Q: The target is a MarR family protein from Bacillota, possibly a single domain of it.

Target sequence: MATKDQREDLDRLYRELNARADKLYKFVLLYSDYIHAQRDYGTGQKIGMIDVHTLTYIEENPGTTITELAKDWNKTKGAISQTVKRLVESGLVTRKMKENNSKTVLLYATEEGTRLSIAHKMYDLADIAQTTEELMMKCTPEEIDTFYKVIDVYIGLLKQDEK

Starting binder: MLSEEEIRKELKKIAEKILKRFFGDGDDLEDFDEEEFKNYDFSKNPNAKYAYIIARFIVRYYGQRGDLDEKYEEALRLLRFFERFFQ

In silico complex, binder last:
């Protein structure tokens, strides 16, 4: 069925695409290590990336629930409940019962939680800015914009495959 | 003279305005009065350092693109004010 020339073209394409997949795999592994590191956001308290992003979501969405968080983070309610428990025990989040509903718990950032959330957002923006400046040593702003557009599309494709 | 707590509160407001201006529907940064802070040493304040880094990024990134609008000019003003504390 395939000619010799067609097989050689396919083998070259396969090797090229495989090299790209290897780069993506290495990037994901390295970035995963980066996001799992504990950080002090200038408050004197170390907090993990998952916990501080959960806090920021609550700060930006007052009155959210564990069910909403579980959907947004694609995690079990049990995992989210443990994250919320840590945030409450740290004094960063409070729980309130919804009026006229016996089982719905609403989540709010405390004053200290709000302060940490703002510090986290500023830290992340500064970190992204510094990383982007380093990329600009070898890439144009348009190439960097295109990279993030491709990531958005890729995230969408990955979410389709999960469902 | 502003107290340490008053300075910390004002820097928190500046940080919030930067976040809203560049990543949301924020207000202008015209409220920042450089004269109120002229004698304060920002070199050890994390929010001031982050504001400097973000302003520097905006100036470099949008400057290279040629997008020299009001947001760029506000970032340039902030960069000029804070850069004497950070190198």
């Amino acid at each position: 069925m395939a000619t010799k020339d067609q097989r050689e073209d396919l083998d070259r394409l396969y090797r090229e695409l495989n090299a790209r997949a290897d780069k993506l795999y290495k990037f994901v592994l390295l970035y995963s290590d980066y996001i799992h590191a504990q950080r002090d956001y200038g408050t004197g308290q170390k907090i993990g990336m998952i916990d501080v992003h959960t806090l920021t979501y609550i700060e930006e969405n007052p009155g959210t629930t564990i069910t909403e968080l579980a959907k947004d983070w694609n995690k079990t309610k049990g995992a989210i409940s443990q994250t919320v428990k840590r945030l409450v025990e740290s004094g960063l989040v409070t729980r309130k019962m919804k009026e006229n509903n016996s089982k719905t718990v609403l989540l709010y950032a405390t004053e200290e939680g709000t302060r940490l959330s703002i510090a986290h957002k500023m830290y992340d923006l500064a970190d992204i800015a510094q990383t982007t400046e380093e990329l600009m040593m070898k890439c144009t702003p348009e190439e960097i914009d295109t990279f993030y557009k491709v990531i958005d599309v890729y995230i969408g494709l990955l979410k389709q495959d999960e469902k | 003279m502003l107290s340490e707590e008053e300075i910390r509160k004002e820097l928190k407001k500046i940080a919030e305005k930067i976040l809203k201006r560049f990543f949301g529907d924020g207000d202008d940064l015209e409220d920042f009065d450089e004269e109120e802070f002229k004698n304060y040493d920002f070199s050890k304040n994390p929010n001031a350092k982050y504001a400097y880094i973000i302003a520097r990024f905006i100036v470099r990134y949008y400057g290279q693109r040629g997008d020299l609008d009001e947001k760029y000019e506000e970032a340039l003003r902030l960069l000029r004010f804070f850069e004497r504390f950070f190198q």

A: Every structure and outcome here is computed, so the verdicts reflect predicted interfaces rather than measured affinities.

Q: What does L19W+I53S+Q64L do to the binder?

A: Binder L19 sits in helix 1, and I53 and Q64 in helix 2. Their partners are unknown because the starting design, our incumbent, cannot be placed reliably on the target. The variant is a poorer predicted binder. It is just as hard to place, so contacts cannot explain the loss.

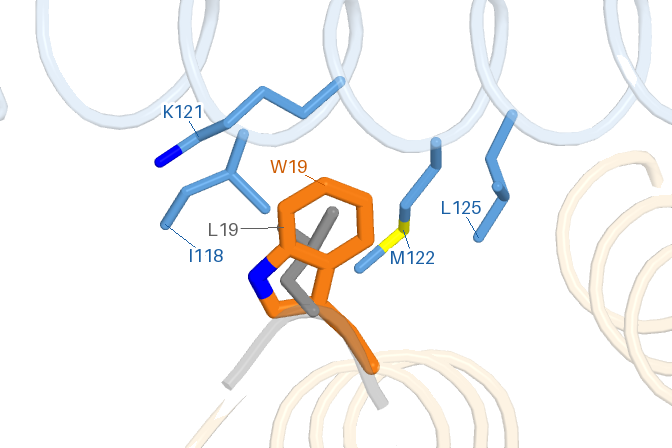
Binder L19W near target I118, K121, M122 and L125, with the old side chain gray, the new one orange and target residues blue. The close-ups each come from a single predicted structure, whose polar contacts are dashed; the text counts only contacts that most of the models share.

Q: What about N47S+A51V+I53R, all in helix 2?

A: None of the old residues has a known partner, and the combination is predicted to be deleterious. The binding mode stays uncertain. Arginine puts a charge where a hydrophobic side chain stood, but its effect cannot be separated from the others.

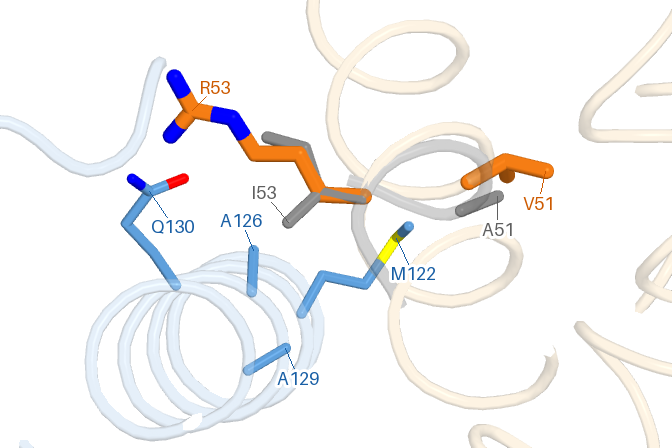
Binder I53R+A51V with target M122, A126, A129 and Q130.

Q: How does Y50W+A51S+I54L fare?

A: These helix 2 residues also lack assignable contacts. The design is less likely to bind, by the model. It enlarges an aromatic ring, adds a hydroxyl and reshapes a hydrophobic side chain, with no trustworthy complex to show which matters.

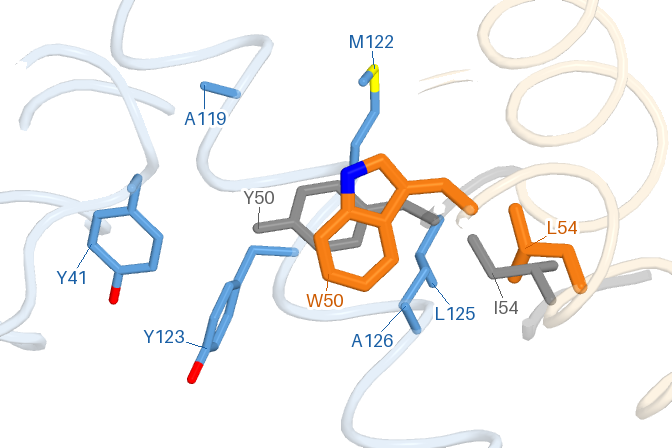
Binder Y50W+I54L among target Y41, M122, Y123, L125 and A126.

Q: And I53N alone?

A: Replacing this helix 2 isoleucine, whose partners are unknown, is predicted to diminish binding. The pose remains doubtful. Asparagine is polar and less suited to helices, so the position may prefer a hydrophobic residue, consistent with the designs carrying serine or arginine there.

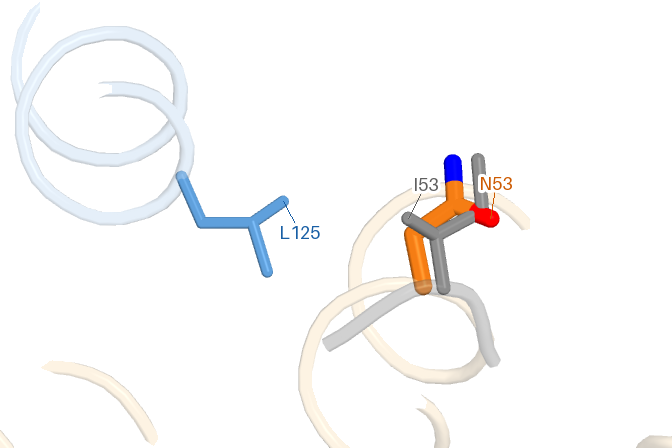
Binder I53N near target L125, with the old binder laid onto the new pose.

Q: What happens next door, with I54P?

A: I54 has no established contact either. The result is a poorer predicted binder, still without a dependable placement. Proline lacks the backbone NH needed for helical hydrogen bonding and may distort helix 2.

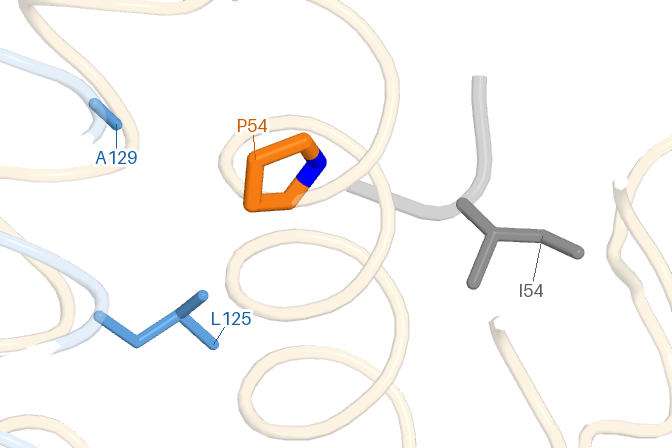
Binder I54P beside target L125 and A129, with the old binder superimposed on the new pose.

Q: How about L19K+I54V+F57Y?

A: This alters hydrophobic residues in both helices, none with known partners, and is predicted to be deleterious. No clear docking emerges. Adding charge at 19 or trimming 54 could cost nonpolar packing, but that is only an inference.

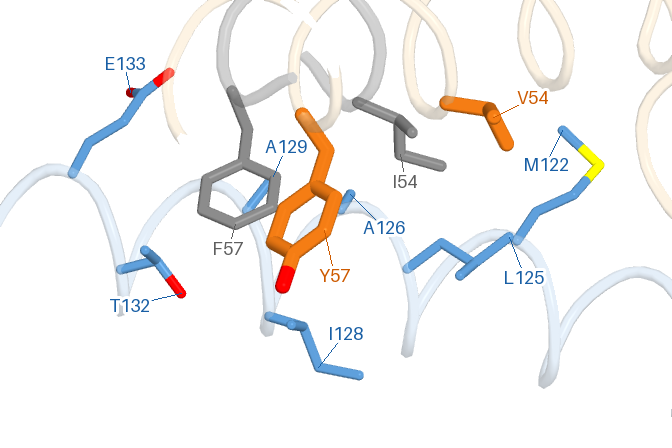
Binder F57Y+I54V with target L125, A126, A129, T132 and E133.

Q: What comes of the aromatic replacements L19Y+I53Y+R65F?

A: The original residues, L19 in helix 1 and I53 and R65 in helix 2, have no defined contacts. By the model, binding becomes less likely. The complex stays unresolved, leaving the cause open.

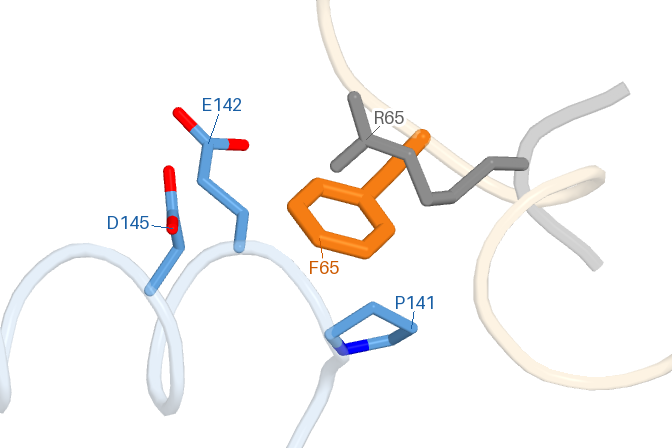
Binder R65F near target P141, E142 and D145.

Q: What does F57Y do by itself?

A: It adds a hydroxyl to a helix 2 ring with unknown partners, and is predicted to be neutral. Placement is still uncertain, but this suggests that the earlier loss with L19K+I54V+F57Y involves the other replacements. The starting design remains the incumbent.

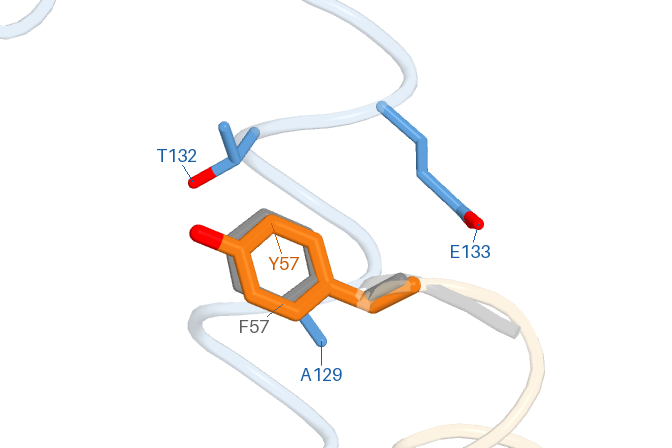
Binder F57Y beside target A129, T132 and E133.

Q: And L29F+Q64M+R65K?

A: L29 lies in a loop and the others in helix 2, all without established contacts. This design is a better predicted binder and becomes the incumbent.

It has a defined pose. Binder M64 rests against target M136 and P141, while binder K65 lies against P141 and forms a salt bridge with target D145. F29 makes no consistent target contact. Flexible, nonpolar methionine plausibly suits that hydrophobic patch, with lysine reaching the acid beside it, though no replacement is isolated.

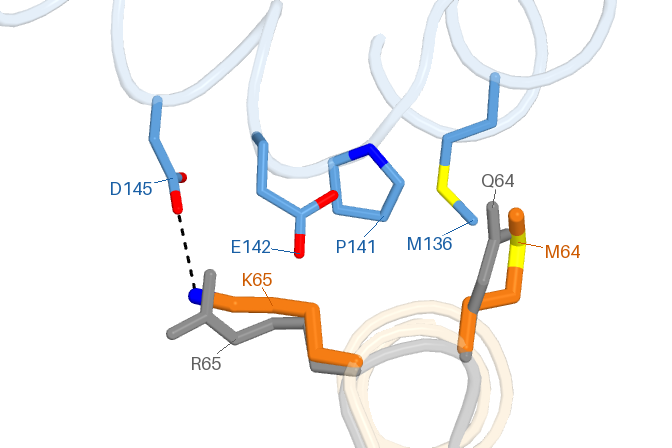
Binder R65K+Q64M with target M136, P141, E142 and D145.

Q: What is the effect of K12Q+Y61F+K65Y?

A: Binder K12, in helix 1, touches target I118. Binder Y61, in helix 2, meets target T132, M136 and P141, and hydrogen-bonds to D145 and the P141 backbone. K65 contacts P141 and pairs with D145.

The design is predicted to diminish binding sharply, and the pose becomes unreliable. Phenylalanine lacks the hydroxyl and tyrosine lacks lysine's charge, so losing both links to D145 is a plausible cause, although K12Q may contribute.

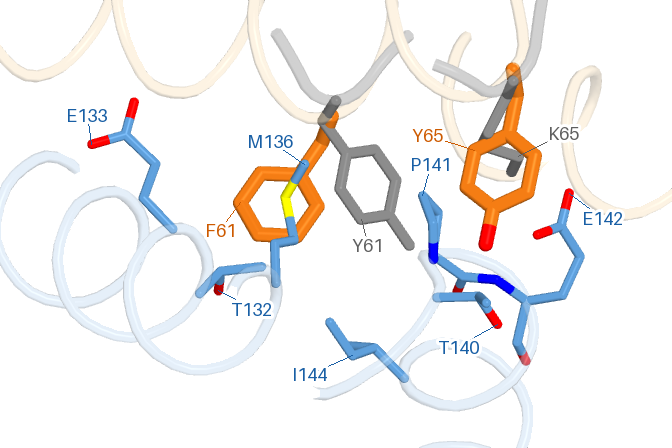
Binder Y61F+K65Y near target T132, M136, P141 and E142, with the variant laid onto the earlier design's pose.

Q: What about E5L+R60Q+K65R?

A: Binder E5, in helix 1, has no regular partner. Binder R60, in helix 2, forms a salt bridge with target E133, and K65 has its P141 and D145 contacts.

This is a much poorer predicted binder, with no dependable docking. Glutamine cannot preserve the charge pairing with E133, and arginine may fit differently from lysine at 65, but the blame cannot be divided.

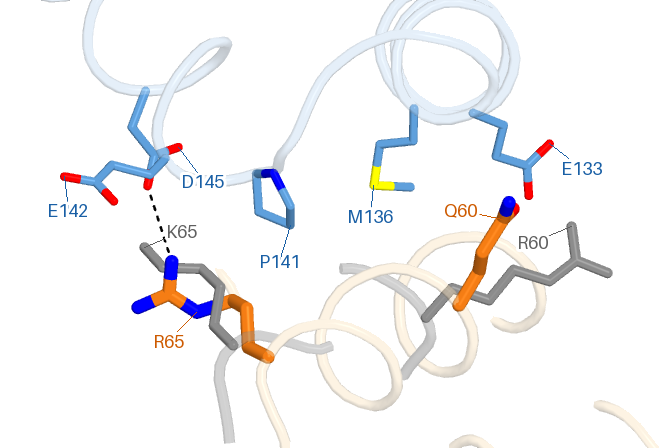
Binder K65R+R60Q with target E133, M136, P141, E142 and D145.

Q: How does R8D+K9R+K12L play out in helix 1?

A: Binder R8 and K9 make no lasting target contacts, while K12 leans on target I118. The combination is predicted to be beneficial and is the new incumbent.

Binder D8 and R9 now both touch I118. R9 also forms a salt bridge with target E59, though it approaches the like charge of target K121. Binder L12 nestles against K121 and M122, and binder N47 gains contact with M122. Meanwhile, binder E16, L19 and F23 lose their respective contacts with target I118, K121 and L125.

Helix 1 seems to reseat. Leucine probably suits the methionine and the nonpolar stem of K121, and the new salt bridge may help, but the credit belongs to the set.

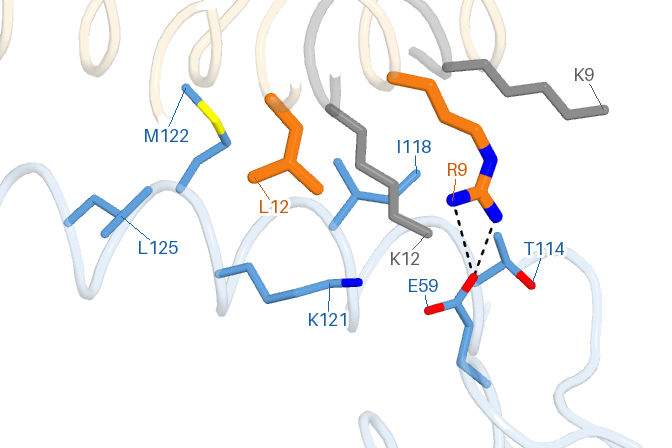
Binder K12L+K9R with target E59, I118, K121 and M122, the old binder laid onto the new pose.

Q: What follows from N47D+F57M+K65R in helix 2?

A: Binder N47 touches target M122. Binder F57 lies across target A129, T132 and E133, with a backbone hydrogen bond to E133, and K65 still engages P141 and D145. The design is less likely to bind, by the model, so the incumbent stays.

D47 keeps the M122 contact. M57 retains the phenylalanine's contacts and reaches target M136, while binder R60 gains packing against E133. R65 still touches P141 but pairs with target E142 instead of D145. The contacts alone do not explain the decline. A charge beside methionine, the missing ring or the switched salt bridge could each be responsible.

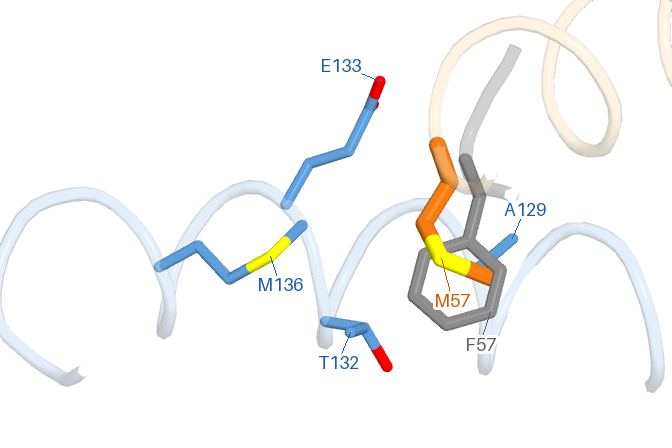
Binder F57M against target A129, T132, E133 and M136.

Q: And L11I+Y61V+K65E?

A: Binder L11, in helix 1, only grazes target M122. Y61 contacts target M136 and P141 and hydrogen-bonds to D145, the acid that K65 pairs with from beside P141.

These replacements are predicted to be strongly deleterious, and the model can no longer place the binder reliably. Valine has neither tyrosine's reach nor its hydroxyl, and glutamate probably repels target D145 and E142. Again, a large loss accompanies changing 61 and 65 together.

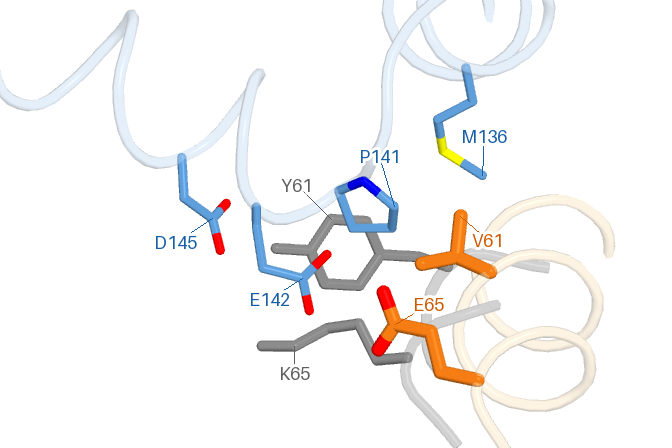
Binder Y61V+K65E near target M136, P141, E142 and D145, with the variant superimposed on the earlier design's pose.

Q: What does A15V do?

A: Binder A15, in helix 1, sits against target M122. The replacement is predicted to boost binding greatly and joins the incumbent.

V15 touches the same methionine, and binder Y50 gains a hydrogen bond to the backbone of target Y41. Since this replacement comes alone, the gain is its own. The larger side chain probably fills space beside M122, and may settle the binder so that Y50 reaches the target loop.

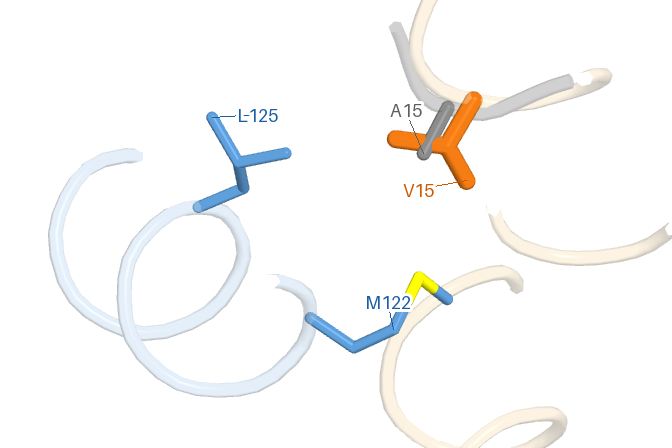
Binder A15V beside target M122 and L125.

Q: How about R9V+P46N+K65L?

A: Binder R9 pairs with target E59 and touches I118. Binder P46, in helix 2, rests on target G42, and K65 now contacts only P141. The variant is a poorer predicted binder, and the incumbent is kept.

V9 loses the salt bridge and merely brushes I118. N46 hydrogen-bonds to the G42 backbone, L65 keeps the P141 contact, and binder E5 comes near the like charge of target E111. Weaker anchoring of helix 1 may outweigh the new hydrogen bond, though the other replacements could also cost something.

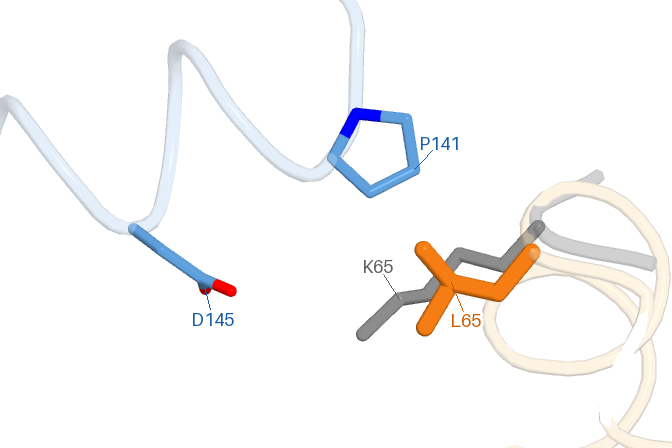
Binder K65L near target P141 and D145.

Q: Which design is best overall?

A: The one carrying R8D+K9R+K12L+A15V+L29F+Q64M+R65K. It is a far better predicted binder than the start, with a confidently modelled interface.

Its sequence: MLSEEEIDRELLKIVEKILKRFFGDGDDFEDFDEEEFKNYDFSKNPNAKYAYIIARFIVRYYGMKGDLDEKYEEALRLLRFFERFFQ

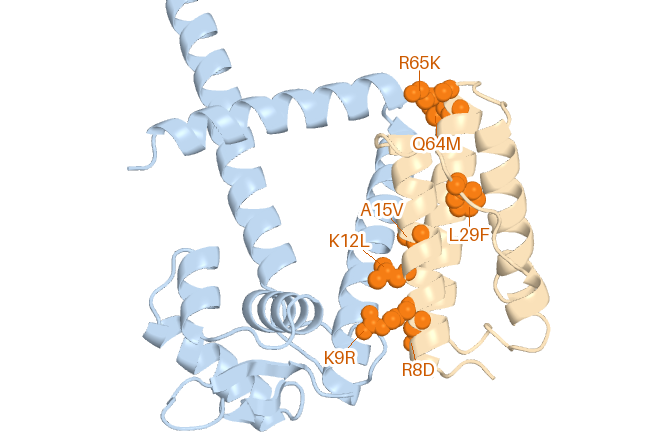
The whole final complex, with the target pale blue, the binder pale orange and side chains that differ from the start as orange spheres.

Q: What does this target want from a binder?

A: The predictions favor two helices presenting hydrophobic side chains along the target's helical surface from I118 to M136, supported by polar anchors.

In binder helix 1, they favor leucine at 12 and valine at 15 against target M122, the valine having the clearest individual evidence. Binder L19 covers target L125, and a long, positive side chain at 9 reaches target E59.

In helix 2, the favored design sets Y50 against target M122, Y123 and A126, with a hydrogen bond to the Y41 backbone. Hydrophobic I53 and I54 cover target A126, with I54 also meeting L125, and the F57 ring spans A129, T132 and E133. Binder R56 and R60 offer positive charges to E133. Binder Y61 and M64 cover target M136 and P141, with the tyrosine hydrogen-bonding to D145 and the P141 backbone. Lysine is favored at 65, although its salt bridge is absent from the final model.

The predictions disfavor asparagine at 53 and proline at 54, though both verdicts come from uncertain poses. On the evidence of combined replacements, they also argue against removing the positive charge at 9 or 60, or giving up Y61 and K65 together, including for an acid beside target D145.